A proline in a loop of the target is the landmark of this site, lying close to a pair of leucines on a nearby helix. The target is an RNase H type-1 domain-containing protein from the Patescibacteria group, possibly just one domain of it. The binder is a 68-residue minibinder with two helices and a loose N-terminal tail. Every structure and binding effect here, however plausible, is computed rather than measured.

Target: MENTITVFTDGGSRGNPGPAALGVAMGSPINKGFSKYLGKKTNNEAEYEAVIFALSKMKALLGSGKCKDINVLFKMDSDLAVNQLSGRWKIEGSTIVPLFVKIHNLRMNFGKVEFDHVPREQNKQADALVNQELDKHTEEGTLFSL

Starting binder: QERRNSHMSSEQRRRLKEQLESRKEELEEEYRQVEKMARGGGGSEALRAELEEIEEIIEDIESALKRL

A model of the two together, with the target as the first chain:
């Protein structure tokens, strides 16, 4: 697998929908984790937002128009998202369809973009980024609300 | 095991390192141009947000380069 960046992603919410965040762990040569608070989202929306964030961030880091020779392999612990993004399952719903289209358009900036399912225990870094982001935002929100 | 990280040849890894370095230089120049506009325009909130975004990307690149 030549010229491939492996990216672990996770998205989650506390409640479905509820306060949500994404976590992204990019492999070599970037070797960096990212997180972002999403506001109120479903779990599946957060999973899609993580993929959108990863592709957008890679484009920013590597340069717009300079990603055509780069392949991306996503590792995700959501069977639903992986099968939908891989074209094996239908895409339905007013909230997911726009996100799927965003991902479709973003992946046109890259070479191959593929999605593999991994067990949760193999996605621990991305999971931790999600939880850390949610914990941080909940504490900040509580403090500021007082 | 190999599936958690990218699998790139030494040549491809070197090429991407150079791409990150070139991107950093490009962003540093963009930062200077936006900073100049912010001083001239009275430091609008939008321009300051743009400077912060550029800084974040530069820091992300620097972190990535340090690990190579």
């Amino acid at each position: 697998m030549e010229n491939t960046i492996t990216v672990f992603t996770d998205g989650g919410s506390r409640g479905n929908p509820g306060p949500a965040a994404l976590g992204v762990a990019m492999g070599s040569p970037i070797n960096k984790g990212f997180s972002k608070y999403l506001g109120k989202k479903t779990n599946n929306e957060a999973e899609y937002e993580a993929v959108i964030f990863a592709l957008s961030k890679m484009k920013a880091l590597l340069g717009s128009g300079k990603c055509k020779d780069i392949n991306v392999l996503f590792k995700m612990d959501s069977d639903l998202a992986v099968n939908q993004l891989s074209g094996r399952w239908k895409i339905e719903g007013s909230t997911i369809v726009p996100l799927f289209v965003k991902i479709h358009n973003l992946r046109m900036n890259f070479g191959k973009v593929e999605f593999d399912h991994v067990p949760r225990e193999q996605n621990k870094q991305a999971d931790a980024l999600v939880n850390q982001e949610l914990d941080k935002h909940t504490e900040e929100g509580t403090l500021f609300s007082l | 095991q190999e599936r958690r990280n990218s699998h790139m040849s030494s040549e491809q890894r070197r090429r991407l390192k150079e791409q990150l370095e070139s991107r950093k230089e490009e962003l540093e120049e963009e930062y200077r141009q936006v900073e100049k506009m912010a001083r001239g325009g009275g430091g609008s909130e939008a321009l300051r947000a743009e400077l912060e975004e550029i800084e974040e990307i530069i820091e992300d690149i620097e972190s990535a380069l340090k690990r190579l």

The proline is target P29 and the leucines are L61 and L62. Each variant is compared with the template, meaning the best design so far, and every swap is in the binder.

## Variant 1: L16H and D60H

Binder L16, in helix 1, rests against target P29 and I70. D60, in helix 2, lies against target K32, F34 and L61 and forms salt bridges with K32 and K57. Together, L16H and D60H are predicted to weaken binding, so the starting design remains the template.

The variant has no reliable placement on the target. Histidine may be too polar for the greasy patch at 16 or too bulky at 60, but the two effects can't be separated.

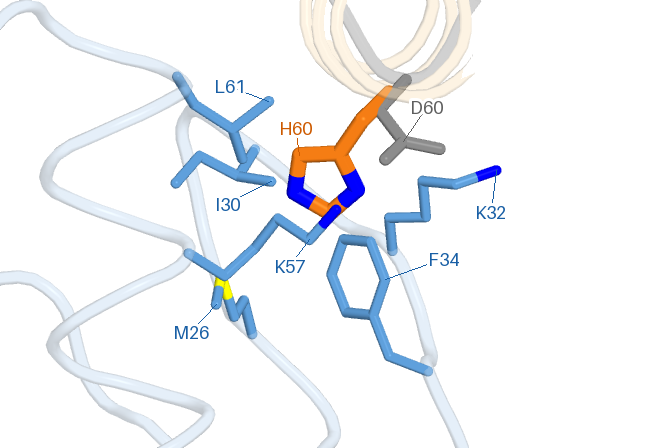
D60H, overlaid on the earlier pose near target K32, F34, K57 and L61, with the old side chain gray, the new one orange and target residues blue. Throughout, dashed lines are the polar contacts of just the one model drawn; the description keeps to bonds found in a majority of the models.

## Variant 2: R4F

R4 sits in the binder's tail and touches target F8. The computed verdict on R4F is an impaired binder, and the swap is dropped.

Two phenylalanines might seem natural partners, yet no trustworthy complex emerges. The old contact doesn't explain why.

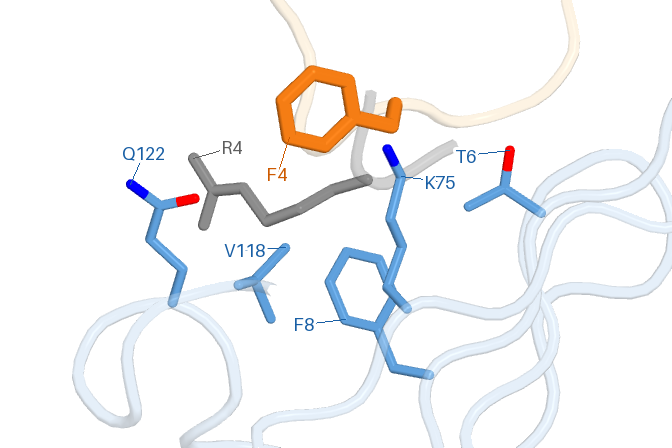
R4F, with target T6, F8, K75, V118 and Q122.

## Variant 3: S63I

S63, in binder helix 2, only grazes target K32. With S63I in place, the binder is predicted to underperform the template, which stays.

Its position on the target becomes uncertain. A branched hydrocarbon may be awkward beside the lysine, though that is a guess.

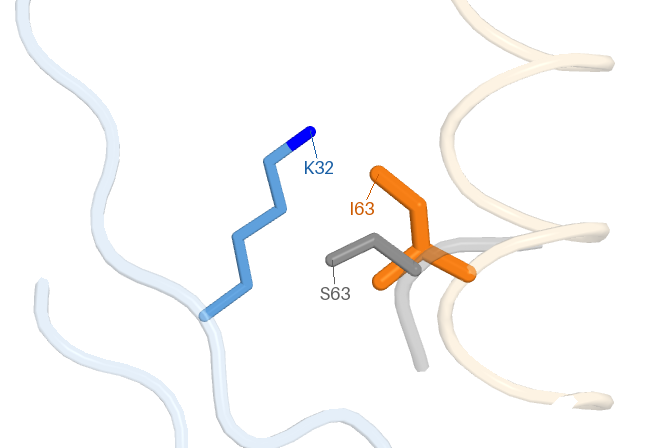
S63I beside target K32.

## Variant 4: D60T

This swap takes binder D60 alone, with its salt bridges to target K32 and K57 and its contacts with F34 and L61. The D60T form is predicted to perform far better than the template, and it takes over that role.

T60 touches just K32 and L61. The salt bridges are gone, as are the contact of binder L16 with target I70 and the firm contacts of L20 with L62 and A64 with I30. So the gain doesn't come from more contacts. Possibly a small, neutral side chain is easier to bury beside L61 than a carboxylate, which must shed tightly held water.

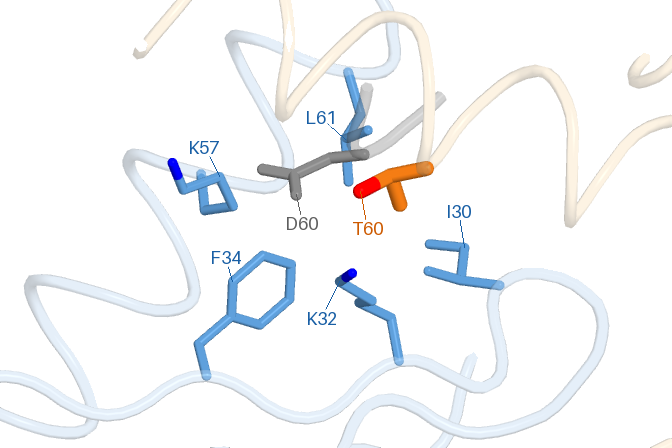
D60T, with target I30, K32, F34, K57 and L61.

## Variant 5: R3W and R67E

Binder R3, in the tail, has no lasting target contact, while R67, late in helix 2, lies against target P29 and N31. R3W and R67E together leave predicted affinity about unchanged, and neither is kept.

W3 finds no partner and E67 only brushes P29 and N31. Binder M8 picks up target N3, and Q12 loses E2. That a charge reversal is tolerated suggests 67 is peripheral.

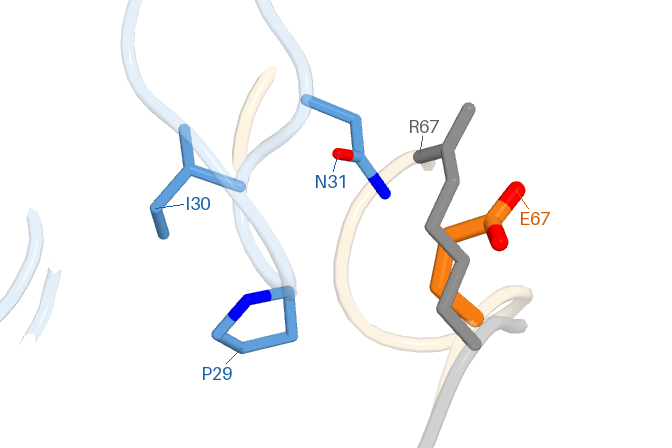
R67E, with target P29, I30 and N31.

## Variant 6: E56M

E56, in binder helix 2, forms a salt bridge with target K57. For E56M, the modelled interface binds much as before, so the template stands.

M56 leans on F34 and K57, and binder M8 again reaches target N3. Nonpolar contact seems to replace the ion pair in an even trade.

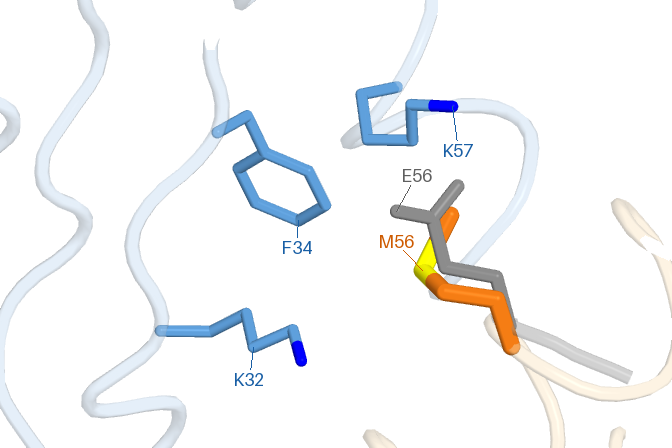
E56M, with target K32, F34 and K57.

## Variant 7: A64F

A64, in binder helix 2, makes glancing contact with target P29 and I30. A64F is predicted to weaken binding sharply and is discarded.

There is no dependable docked structure. The alanine probably lets the helix sit close to the loop, leaving no room for a ring. Light contact need not mean an empty pocket.

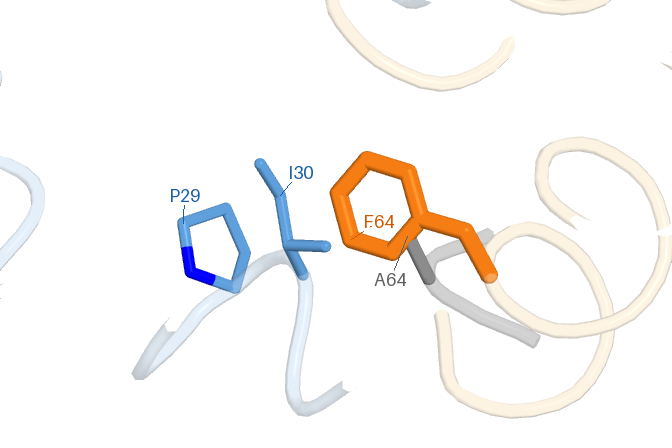
A64F facing target P29 and I30.

## Variant 8: R23A

R23, in binder helix 1, hydrogen bonds to the backbone of target A60 and lies along L62 and G63. The predicted verdict on R23A is a severely impaired binder, so arginine stays.

The variant settles into no clear pose. Backbone carbonyls near the end of a helix make good partners for arginine, and alanine can supply neither the hydrogen bond nor the long stem. Losing both likely removes an anchor.

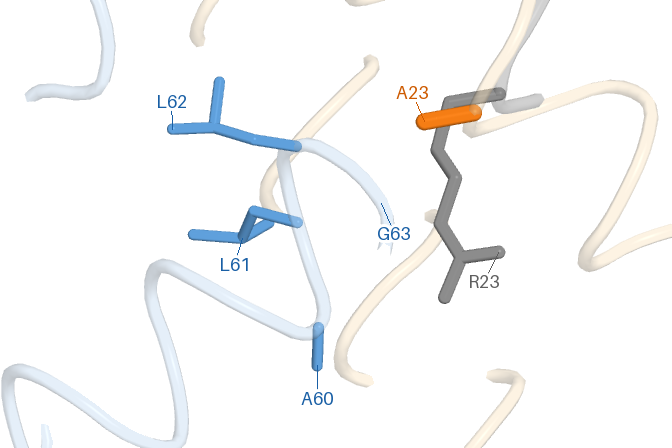
R23A, overlaid on the earlier pose, with target A60, L61, L62 and G63.

## Variant 9: L68K

L68, the binder's C-terminal residue, rests on target P29. With L68K, the binder falls far behind the template in predicted binding, and the swap is left out.

Again the docking is unresolved. Proline offers a nonpolar ring with nothing to satisfy a charge, so lysine is probably a poor cover for it.

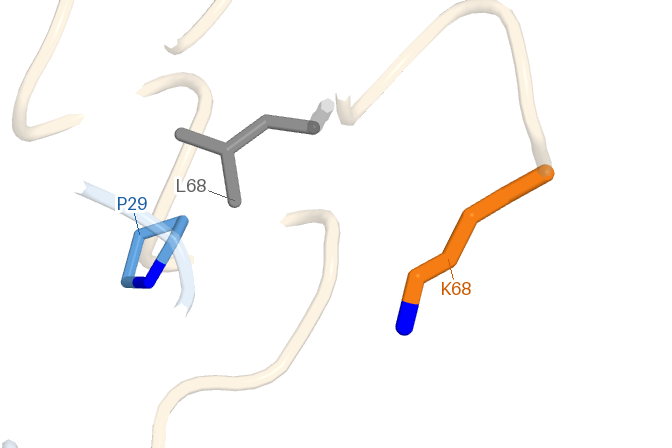
L68K, overlaid on the earlier pose, beside target P29.

## Variant 10: L16F and L68F

In the template, binder L16 and L68 both touch only target P29. The form carrying L16F and L68F is predicted to perform better, and it becomes the template.

F16 spreads across target I5, P29, I30, L62 and I70, while F68 stays on P29. In the tail, binder S6 gains contact with target I5 and hydrogen bonds to T6, while Q12 loses E2. Aromatic rings suit proline and aliphatic side chains, which may explain the gain, but this pair doesn't show which swap is responsible.

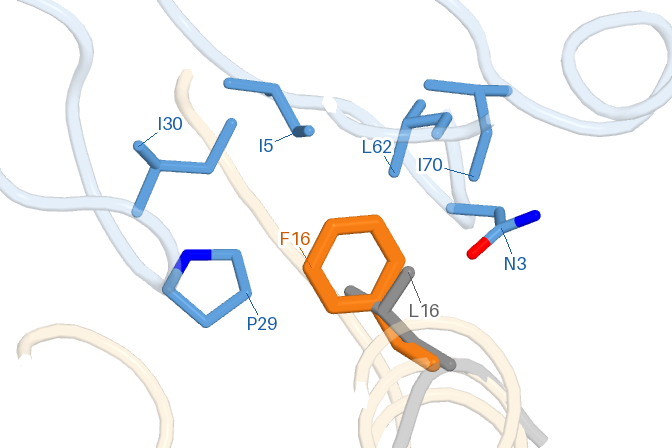
L16F among target N3, I5, P29, I30, L62 and I70.

## Variant 11: F16Y

Binder F16 occupies the patch formed by target I5, P29, I30, L62 and I70. F16Y keeps computed affinity roughly level, so phenylalanine is retained.

The pose shifts. Y16 hydrogen bonds to N3 and keeps I5, P29 and I70, but leaves I30 and L62, and binder S6 lets go of I5 and T6. The new polar contact may offset the lost packing.

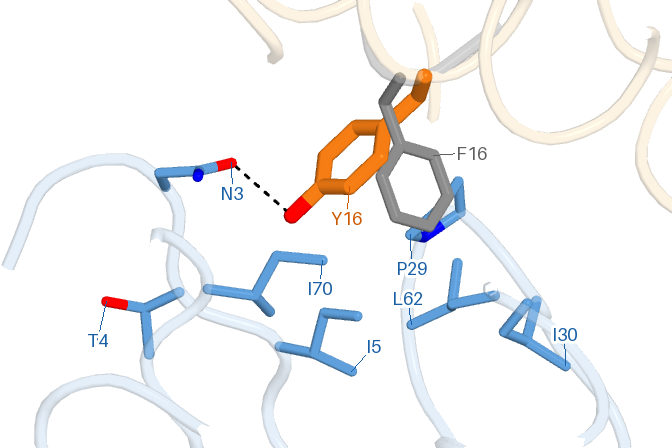
F16Y, with target N3, I5, P29, I30, L62 and I70.

## Variant 12: R4Y

In this template, binder R4 only skims target T6, L73 and E114. With R4Y, the interface is expected to bind about the same, and the template is unchanged.

Y4 has no persistent partner, and binder S6 loses target I5. An aromatic is tolerated this time, so the R4F result is no general rule against rings here.

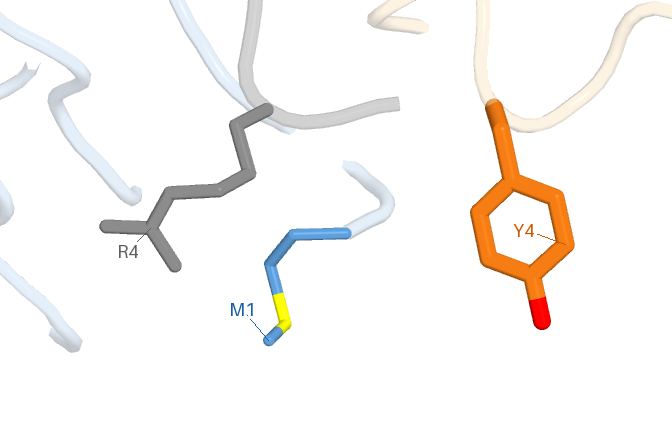
R4Y, with the old binder overlaid on the new pose and target M1 drawn.

## Variant 13: R23K

Binder R23 still hydrogen bonds to the target A60 backbone, and touches L61, L62 and G63. R23K is predicted to weaken binding greatly and is not adopted.

No convincing complex forms despite the conserved charge. Since alanine also fares badly, the site probably needs arginine's reach and its flat, hydrogen-bonding guanidinium group.

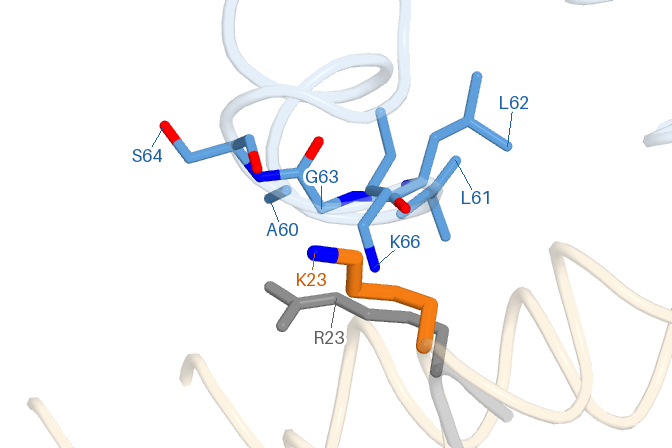
R23K, overlaid on the earlier pose, with target A60, L61, L62, G63 and K66.

## Variant 14: R4E

Binder R4, with its faint contacts to target T6, L73 and E114, now has its charge reversed. R4E comes out as an equivalent binder in the predictions and is not carried forward.

E4 holds on to nothing, and binder S6 again loses target I5. Charge seems to matter little here.

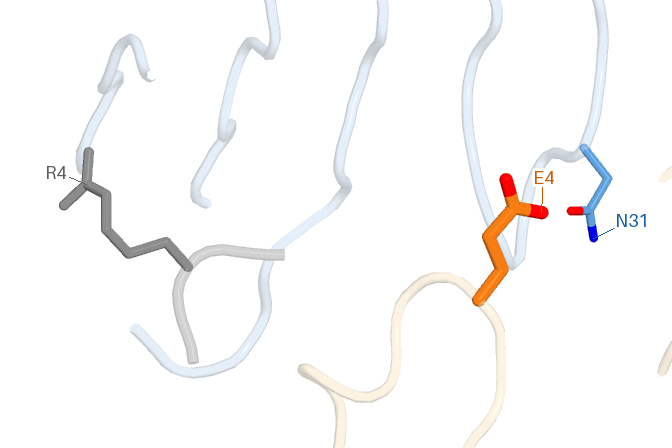
R4E, with the old binder overlaid on the new pose and target N31 drawn.

## Variant 15: Q12K and I57M

Q12, in binder helix 1, touches target N3 and hydrogen bonds to its backbone. I57, in helix 2, sits against target A60 and L61. With Q12K and I57M, the binder is predicted to trail the template by a wide margin, and both are dropped.

K12 merely brushes M1, while M57 keeps A60 and L61. The pose moves, and binder S6 loses target I5 and T6. The missing N3 hydrogen bond is a plausible cause, but methionine could also fit less snugly.

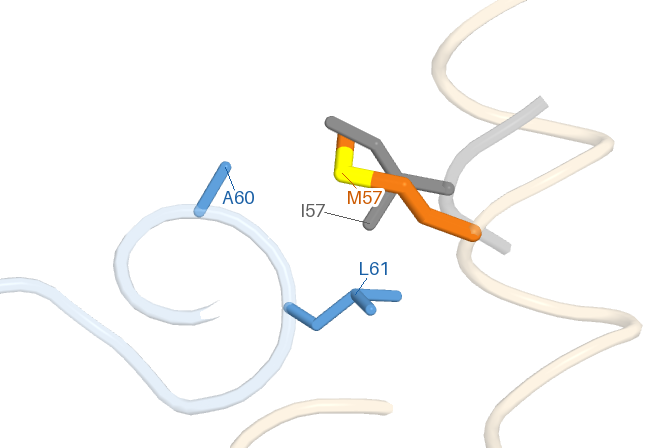
I57M against target A60 and L61.

## Variant 16: F16L and R67S

Binder F16 covers target I5, P29, I30, L62 and I70, and R67 touches N31. The F16L and R67S form is predicted to perform on a par with the template, which stays.

L16 reaches only P29, and S67 hydrogen bonds to N31. In the tail, binder R4 gains target L73, and S6 gains T4 but loses a hydrogen bond to T6. Either these changes compensate for the ring, or F16 matters less than its contacts suggest and F68 contributed to the earlier gain.

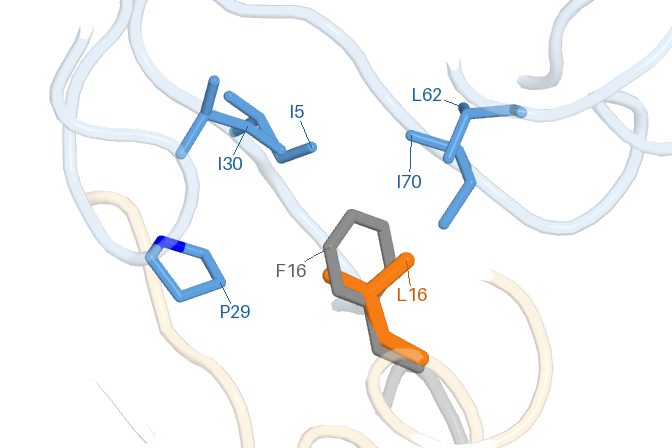
F16L, with target I5, P29, I30, L62 and I70.

## Variant 17: M8Y and Q12H

M8, in the binder's tail, lies against target N3, I5 and P29, and Q12 hydrogen bonds to the N3 backbone. M8Y and Q12H together lower predicted affinity, so neither stays.

Y8 touches only M1. H12 hydrogen bonds to the M1 backbone and touches M1 and N3. The pose shifts, and binder S6 loses target I5 and T6. Trading the hydrophobic patch for a probably mobile chain end looks unfavorable, though neither swap is isolated.

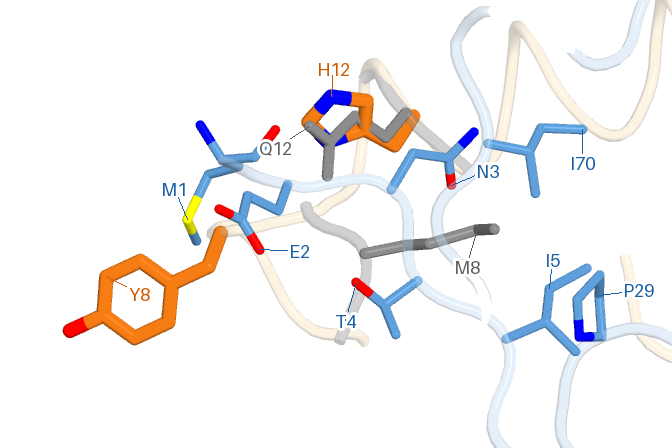
Q12H and M8Y, with target M1, E2, N3, I5, P29 and I70.

## Variant 18: R4G and Q12N

Binder R4 sits loosely by target T6, L73 and E114, while Q12 holds the N3 backbone. With R4G and Q12N, the modelled interface binds about as well, and the template is kept.

The G4 backbone hydrogen bonds to T6, and N12 hydrogen bonds to E2 while still touching N3. Binder S9 gains hydrogen bonds to target E2, and R13 loses one to S28. A shorter amide can apparently serve at 12, at least alongside G4.

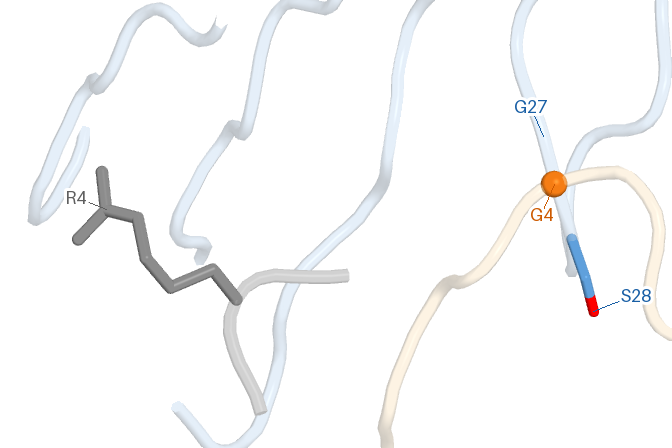
R4G, with the old binder overlaid on the new pose and target G27 and S28 drawn.

## Variant 19: L20F

L20, in binder helix 1, only just reaches target L61 and L62. L20F is predicted to strengthen binding and becomes the template.

F20 lies against both P29 and L62, probably filling space that leucine leaves open. As the pose shifts, binder N5 hydrogen bonds to target S28, R15 forms a salt bridge with D69, and F16 reaches N3. Binder S6 loses I5 and T6, so those tail contacts appear dispensable.

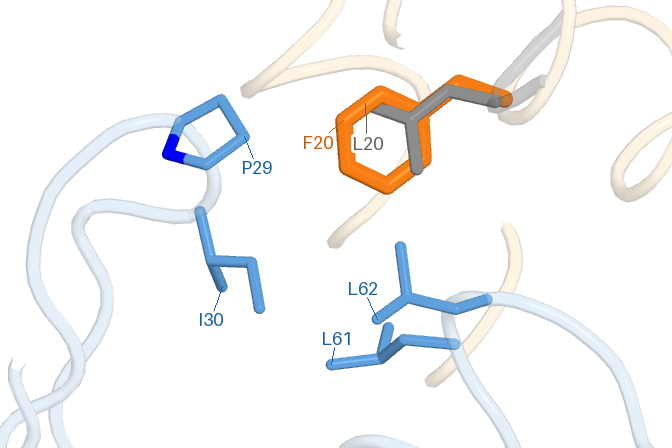
L20F, with target P29, I30, L61 and L62.

## What this target wants

The best design overall carries L16F, L20F, D60T and L68F. It is predicted to bind far better than the start, with a confidently modelled interface.

Final binder: QERRNSHMSSEQRRRFKEQFESRKEELEEEYRQVEKMARGGGGSEALRAELEEIEEIIETIESALKRF

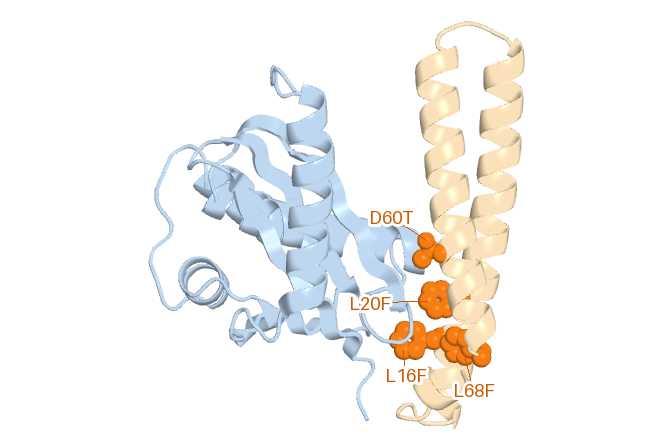
The whole final complex, with the target pale blue, the binder pale orange and side chains that differ from the start as orange spheres.

The predictions favor nonpolar cover for target P29 and L62, supplied by binder F16, F20 and F68, with M8 also on the proline. The evidence for a ring is cleanest at 20. Position 16 accepts tyrosine, or leucine alongside R67S.

They also favor arginine at binder 23, bonded to the target A60 backbone, and a small, neutral threonine at 60 beside target K32 and L61. Binder I57 on target A60 and L61, and an amide at 12 near the target's N-terminus, are sensible to keep, though changes there were only tested in pairs. Binder Q19, R15 and E26 add polar contacts to the target L62 backbone, K66 and D69, but their value is untested. Positions 3, 56 and 67 look permissive, as does 4 in the later template.

The predictions argue against replacing R23, even with lysine, against adding bulk at 63 or 64, and against lysine at 68. A salt bridge is not automatically worth preserving, since a close, largely nonpolar fit around the proline and leucines appears to count for more.